Researcher: The target is pseudoazurin, from Hyphomicrobiales: MKSRLLLVAAALLAISGSAQAANFDVLMLNKGTDGKTMGFSPSFLQIEPGDTVTFIPADKGHNAETILGMIPTDAETWKGNLNEEFTVTFTVPGLYGFKCQPHFGMGMVGLIEVGGDKSNLTGLMDVRLPAKAQARMMELFAKTSPRQ

The starting minibinder is: QDLLERFERFYDEFMEGVRRRGPSKRREILREYRERHPEEFDEFFAGLTEEELRSDEFLDDLEDDAEYEEEQEQ

Predicted complex (target, then binder):
């Protein structure tokens, strides 16, 4: 009788722990909320492992995809289609740089920090980008967690 | 899908045109592409005004992106 009660308590704790994943929406816009032409809104997010991000084509002509060399080593790349509502689950901690392919040269980029992990930041800072994308990404790097 | 593949061809055609004809022809090359592919062009650049599409800033942005893509091929 006591062993069955312990199993039920352990099962309840496990279920409670798994119910914490959240979803975050990112709008793909011709004018970002920062007033810049071609933008993700928000362009910077901090999420936890297991959370999802949904990219919403609020304006036409956009997609979201990983920038080559700008994800954690163990993470997989992803690429949404043009005009597609597209959801990604994030399990590997670290920083994820992403772009809109048609508007990359115009600076349409974003950054996701997973699990408060910025261990790959130095590697991301070494990636060469188009001039406007580089400038906007440097602004996003400044938003990552400061040193302890 | 197929729109993103067409966008990749757009960059290839634009840069081939600029390489062959020179950077002074950038506006003409872009206009000629738009005449051949008006629906694709509008899909890619719907959020830009005609003034923006003619601007040196926009043409420079296209070249910066295209140079990035060429660097990835090396």

Modeller: All structures and binding outcomes here are computational estimates, not measurements.

Researcher: The first round is Met15→His, at a position in binder helix 1 with no steady target contact. Does it strengthen binding?

Modeller: No, predicted binding stays about the same. Histidine makes no lasting contact either, and Met15 stays.

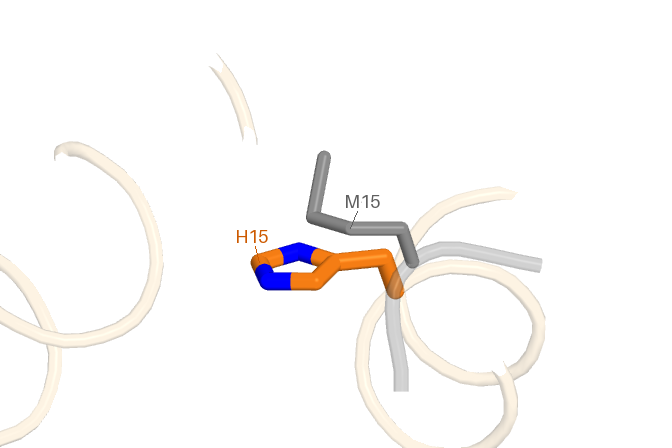
Met15→His, with no target residue near enough to draw; close-ups show old side chains in gray, new ones in orange and target residues in blue. Only one of the repeated predictions is pictured each time, with dashes for its possible hydrogen bonds; only those that persist from model to model count as bonds in the text.

Researcher: In helix 1, Leu4 and Phe7 rest against target Gln101 and Pro102, and Leu4 also reaches target Asn63 and Leu82. Is binding impaired by Leu4→Ile + Phe7→Ile?

Modeller: Yes, severely, in the prediction. Ile7 keeps its partners, but Ile4 loses target Leu82 and Pro102, while binder Tyr11 gains a hydrogen bond to that proline's backbone. Isoleucine's branching may fit poorly, though neither mutation is isolated.

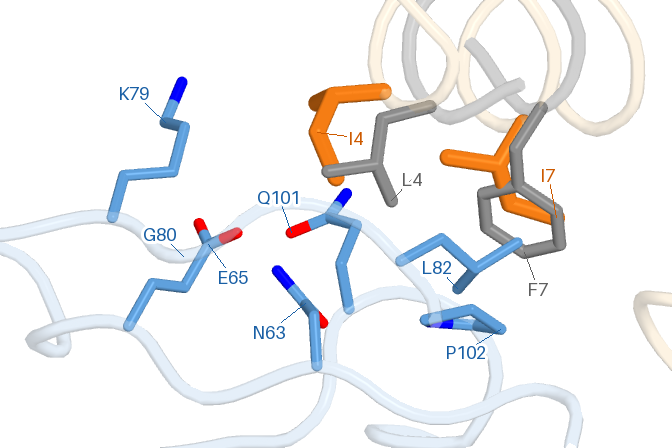
Leu4→Ile + Phe7→Ile, with target Asn63, Leu82, Gln101 and Pro102 among the residues drawn.

Researcher: Phe58 in helix 5 lies against target Met106. With Phe58→Tyr, does the binder hold on any differently?

Modeller: Yes, its predicted hold weakens. Tyrosine still meets Met106, but binder Phe44 loses its backbone hydrogen bond to target His103, despite new contacts elsewhere. The added hydroxyl may suit this nonpolar spot poorly.

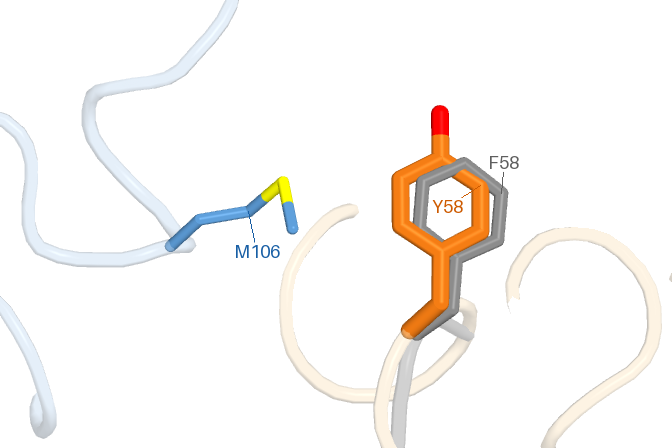
Phe58→Tyr beside target Met106.

Researcher: Leu48, in a binder loop, touches target Met38 and Met106. Does Leu48→Ala strengthen binding?

Modeller: No, predicted binding gets far weaker, and the binder can no longer be placed reliably. Alanine is probably too short to span those methionines.

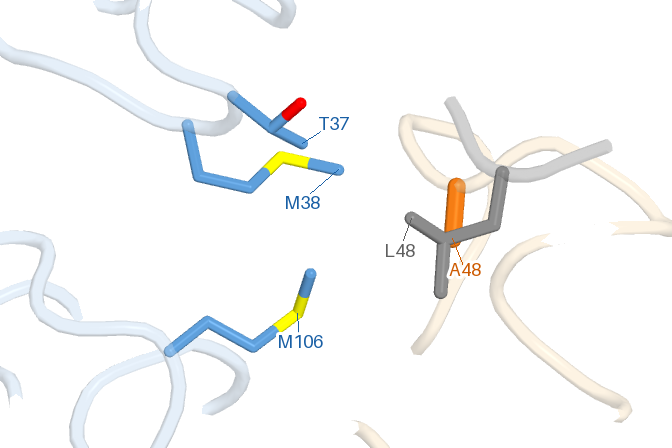
Leu48→Ala with target Thr37, Met38 and Met106.

Researcher: Its loop neighbour Gly47 only grazes target Asn30 and Met38. Is binding impaired by Gly47→Val?

Modeller: Yes, it is predicted to suffer. Valine settles against both, but binder Leu48 loses target Met38 and binder Phe58 loses target Met106. The added bulk seems to displace more useful packing.

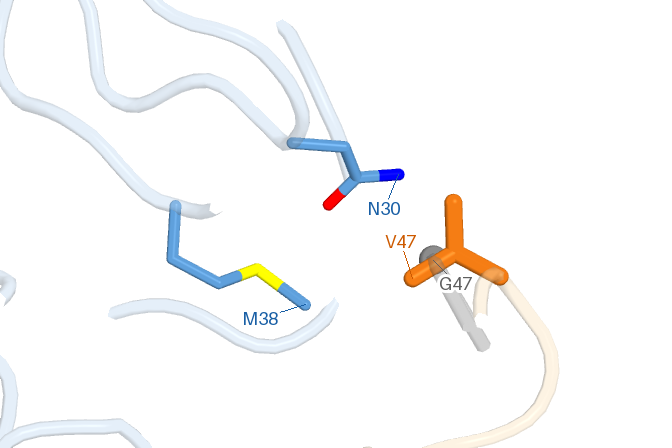
Gly47→Val beside target Asn30 and Met38.

Researcher: Tyr68 in helix 5 packs against target Phe104, Arg128 and Pro130. If we swap in Tyr68→Glu, does the hold change?

Modeller: Yes, the modelled hold is much weaker. Glutamate merely brushes Arg128 and Pro130. Binder Asp64 gains a hydrogen bond to target Ala131's backbone, but binder Glu8 loses its bond to target Gln101. A charge apparently cannot replace the ring's broad surface.

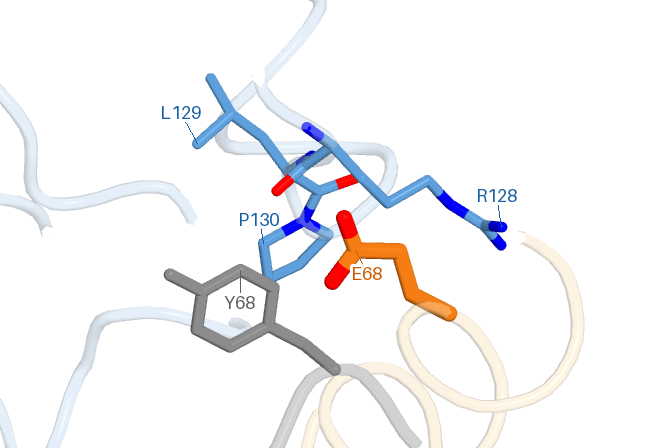
Tyr68→Glu near target Arg128, Leu129 and Pro130, with the old binder laid onto the new pose.

Researcher: Leu3 in helix 1 touches target Leu82. Does Leu3→Arg strengthen binding?

Modeller: No, computed binding is about the same. Arginine keeps that contact, perhaps through its hydrocarbon stem, and binder Glu43 now touches Leu82 too. The starting sequence remains the best design so far.

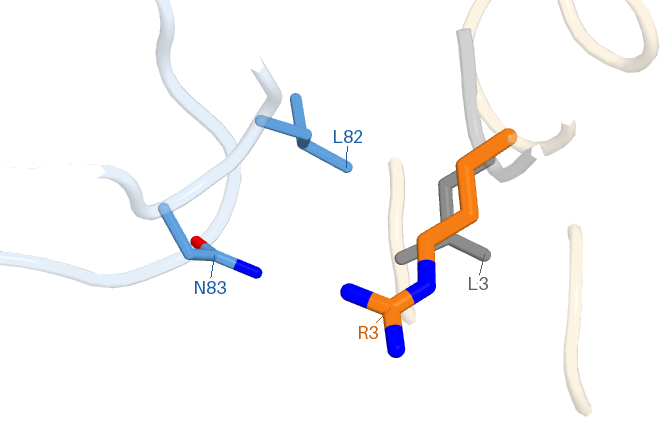
Leu3→Arg beside target Leu82 and Asn83.

Researcher: Glu69 in helix 5 forms a salt bridge with target Lys99. Is binding impaired by Glu69→Arg?

Modeller: Not at all; predicted binding is enhanced, and Arg69 is carried forward. It trades the bridge for a hydrogen bond to target Gln101's backbone. Binder Tyr11 bonds to target Pro102's backbone, and binder Glu43 and Phe44 reach target Leu82, although binder Asp65 leaves target Phe104. Arginine's long reach as a hydrogen-bond donor may seat the binder better.

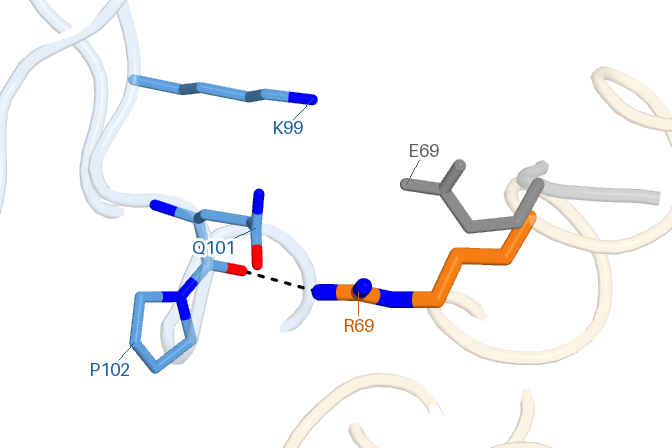
Glu69→Arg with target Lys99, Gln101 and Pro102.

Researcher: Binder Leu4 touches target Asn63, Leu82, Gln101 and Pro102. Glu43 in helix 3 meets target Lys60 by salt bridge, Asn83 by hydrogen bond and Leu82 by packing. Does Leu4→Val + Glu43→Leu change the hold?

Modeller: Yes, the binder loses much of its predicted hold. Val4 keeps only target Leu82, while Leu43 rests on target Lys60 and Gly61 without the polar bonds. Either loss could be responsible.

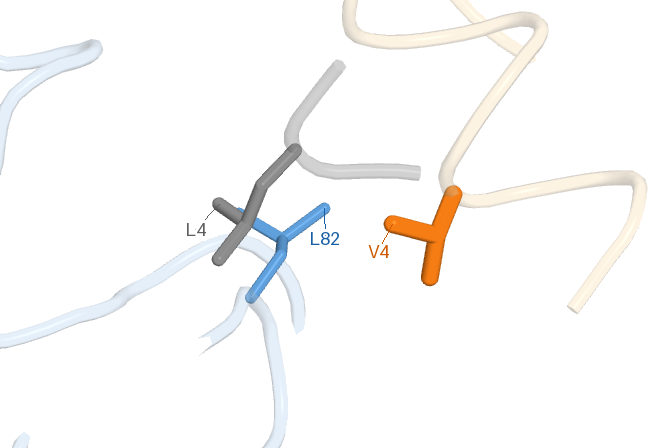
Leu4→Val beside target Leu82, with the old binder overlaid on the new pose.

Researcher: Binder Leu48 spans target Met38 and Met106. Asp61 in helix 5 touches target Gly105 and Met106 and pairs with Lys132. Does Leu48→Lys + Asp61→Glu strengthen binding?

Modeller: No, it is expected to be far weaker. Glu61 keeps its contacts, but Lys48 loses target Met38, and binder Glu43 and Phe44 leave target Leu82. Charge among the methionines is a plausible cause, though Glu61 may contribute.

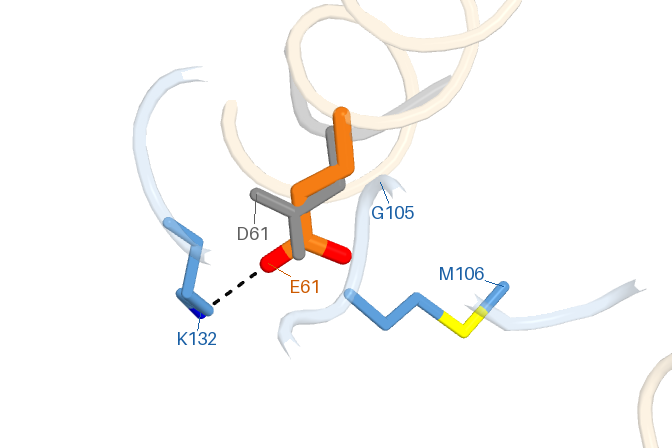
Asp61→Glu with target Gly105, Met106 and Lys132.

Researcher: Arg21 in helix 1 has no stable contact with the target. Is binding impaired by Arg21→Gly?

Modeller: No, it improves in the prediction, so Gly21 joins Arg69. Binder Glu43 and Phe44 gain target Gly61, and binder Asp65 regains target Phe104, while contacts with target Asn63 and Lys60 lapse. Glycine itself makes no steady contact, so the cause is unclear.

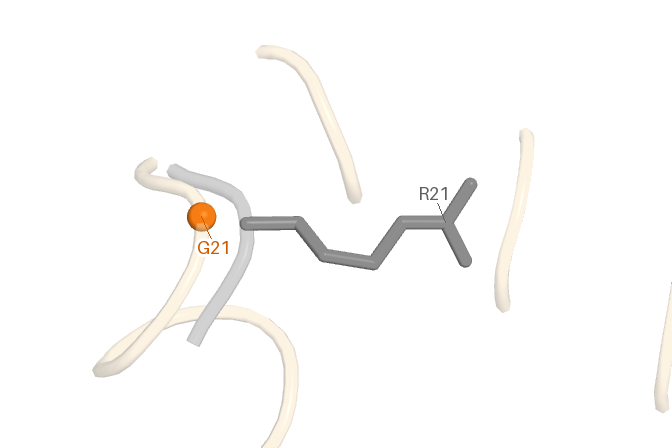
Arg21→Gly, with no target residue close enough to show.

Researcher: Asp65 in helix 5 lies against target Phe104 and Gly105, hydrogen-bonding to the latter's backbone. With Asp65→Glu, does the binder hold on differently?

Modeller: Yes, its computed hold drops sharply. Glutamate keeps those contacts, but binder Tyr11 and Arg69 lose their bonds to the target backbone. The extra methylene may nudge the binder out of position.

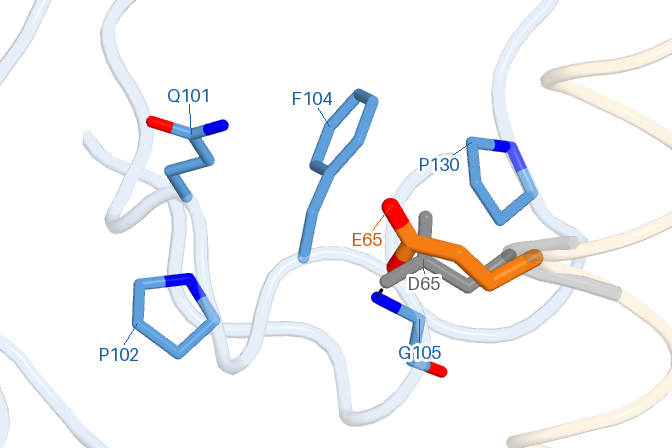
Asp65→Glu with target Gln101, Pro102, Phe104, Gly105 and Pro130.

Researcher: Binder Leu4 now touches target Leu82, Gln101 and Pro102, and Asp64 in helix 5 touches target Pro130. Does Leu4→Thr + Asp64→Tyr strengthen binding?

Modeller: No, predicted binding gets much weaker. Thr4 instead hydrogen-bonds to target Lys79, Tyr64 moves to target Ala131, and binder Glu8 and Tyr11 lose their hydrogen bonds. Lost leucine packing would fit earlier rounds, but the mutations' effects cannot be separated.

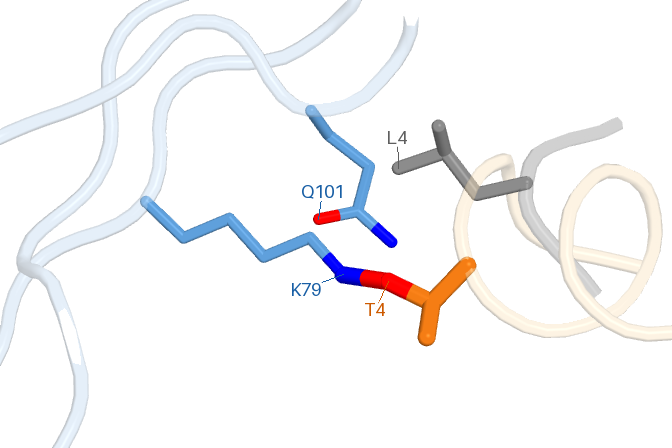
Leu4→Thr near target Lys79 and Gln101, with the old binder laid onto the new pose.

Researcher: Binder Phe58 still rests on target Met106. Is binding impaired by Phe58→Tyr with Arg69 and Gly21 present?

Modeller: Yes, and the predicted loss is now large. The Met106 contact again survives, but packing between binder Phe44 and target Gly61, and between binder Glu71 and target Arg128, disappears. Accommodating the hydroxyl may disturb the wider interface.

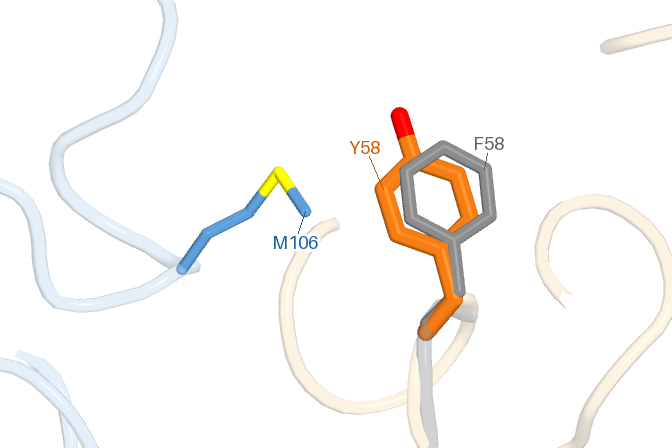
Phe58→Tyr next to target Met106.

Researcher: Binder Phe7 now sits against target Pro102. If we swap in Phe7→Thr, does the hold change?

Modeller: Yes, the modelled hold is far weaker. Threonine touches target Leu82 instead, binder Leu4 also leaves Pro102, and binder Glu8 loses its bond to target Gln101. The ring probably steadies helix 1 against the proline.

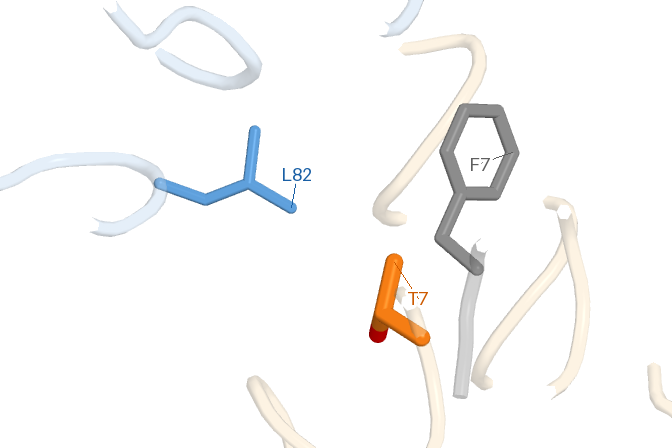
Phe7→Thr beside target Leu82, with the old binder overlaid on the new pose.

Researcher: Tyr11 in helix 1 hydrogen-bonds to target Pro102's backbone, while Ser24 in helix 2 has no lasting target contact. Does Tyr11→Phe + Ser24→Glu strengthen binding?

Modeller: Yes, predicted binding strengthens, and both are kept. Phe11 lacks the bonding hydroxyl and only skims Pro102, and Glu24 finds no steady partner. The contacts don't explain the gain, and neither mutation can be credited alone.

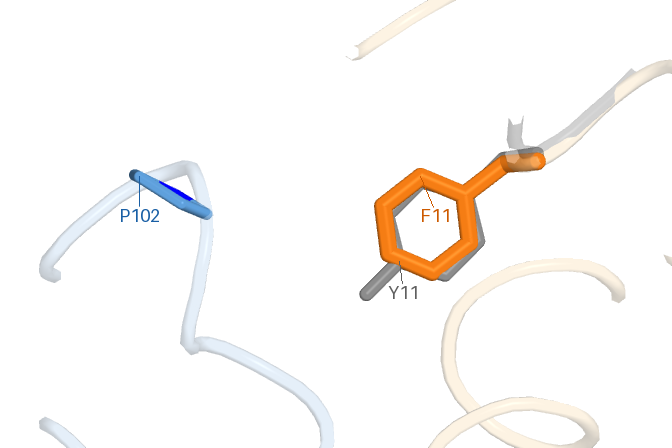
Tyr11→Phe beside target Pro102.

Researcher: Which design is best overall?

Modeller: The one carrying Tyr11→Phe + Arg21→Gly + Ser24→Glu + Glu69→Arg. It is predicted to bind far better than the start, with a confidently modelled interface: QDLLERFERFFDEFMEGVRRGGPEKRREILREYRERHPEEFDEFFAGLTEEELRSDEFLDDLEDDAEYREEQEQ

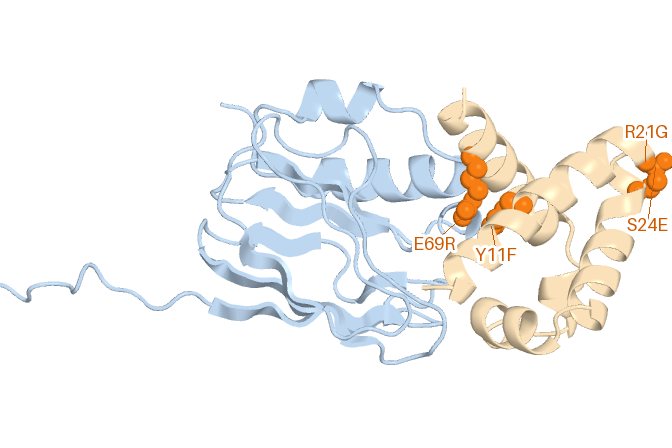
The final complex, with the target pale blue, the binder pale orange and side chains that differ from the start as orange spheres.

Researcher: What does this target want from a binder?

Modeller: The predictions favor well-fitted nonpolar and aromatic side chains: binder Leu4 on target Leu82 and Pro102, Phe7 on that proline, Leu48 across target Met38 and Met106, Phe58 on the latter, and Tyr68 against target Phe104 and Arg128 through Pro130. Binder Glu43 and Phe44 add packing and hydrogen bonds around target Leu82, Asn83 and His103.

Among polar residues, they favor a short Asp65 and a long Arg69, each bonding to the target backbone. Binder Glu8 bonds to target Gln101, while acidic Glu57 and Asp61 pair with target Lys132, and Glu71 with target Arg128.

They disfavor removing the rings at binder positions 7 and 68, shrinking Leu48, putting valine at 47, adding a hydroxyl at 58 or lengthening Asp65. Replacing Leu4 also looks risky, though it always changes alongside another residue.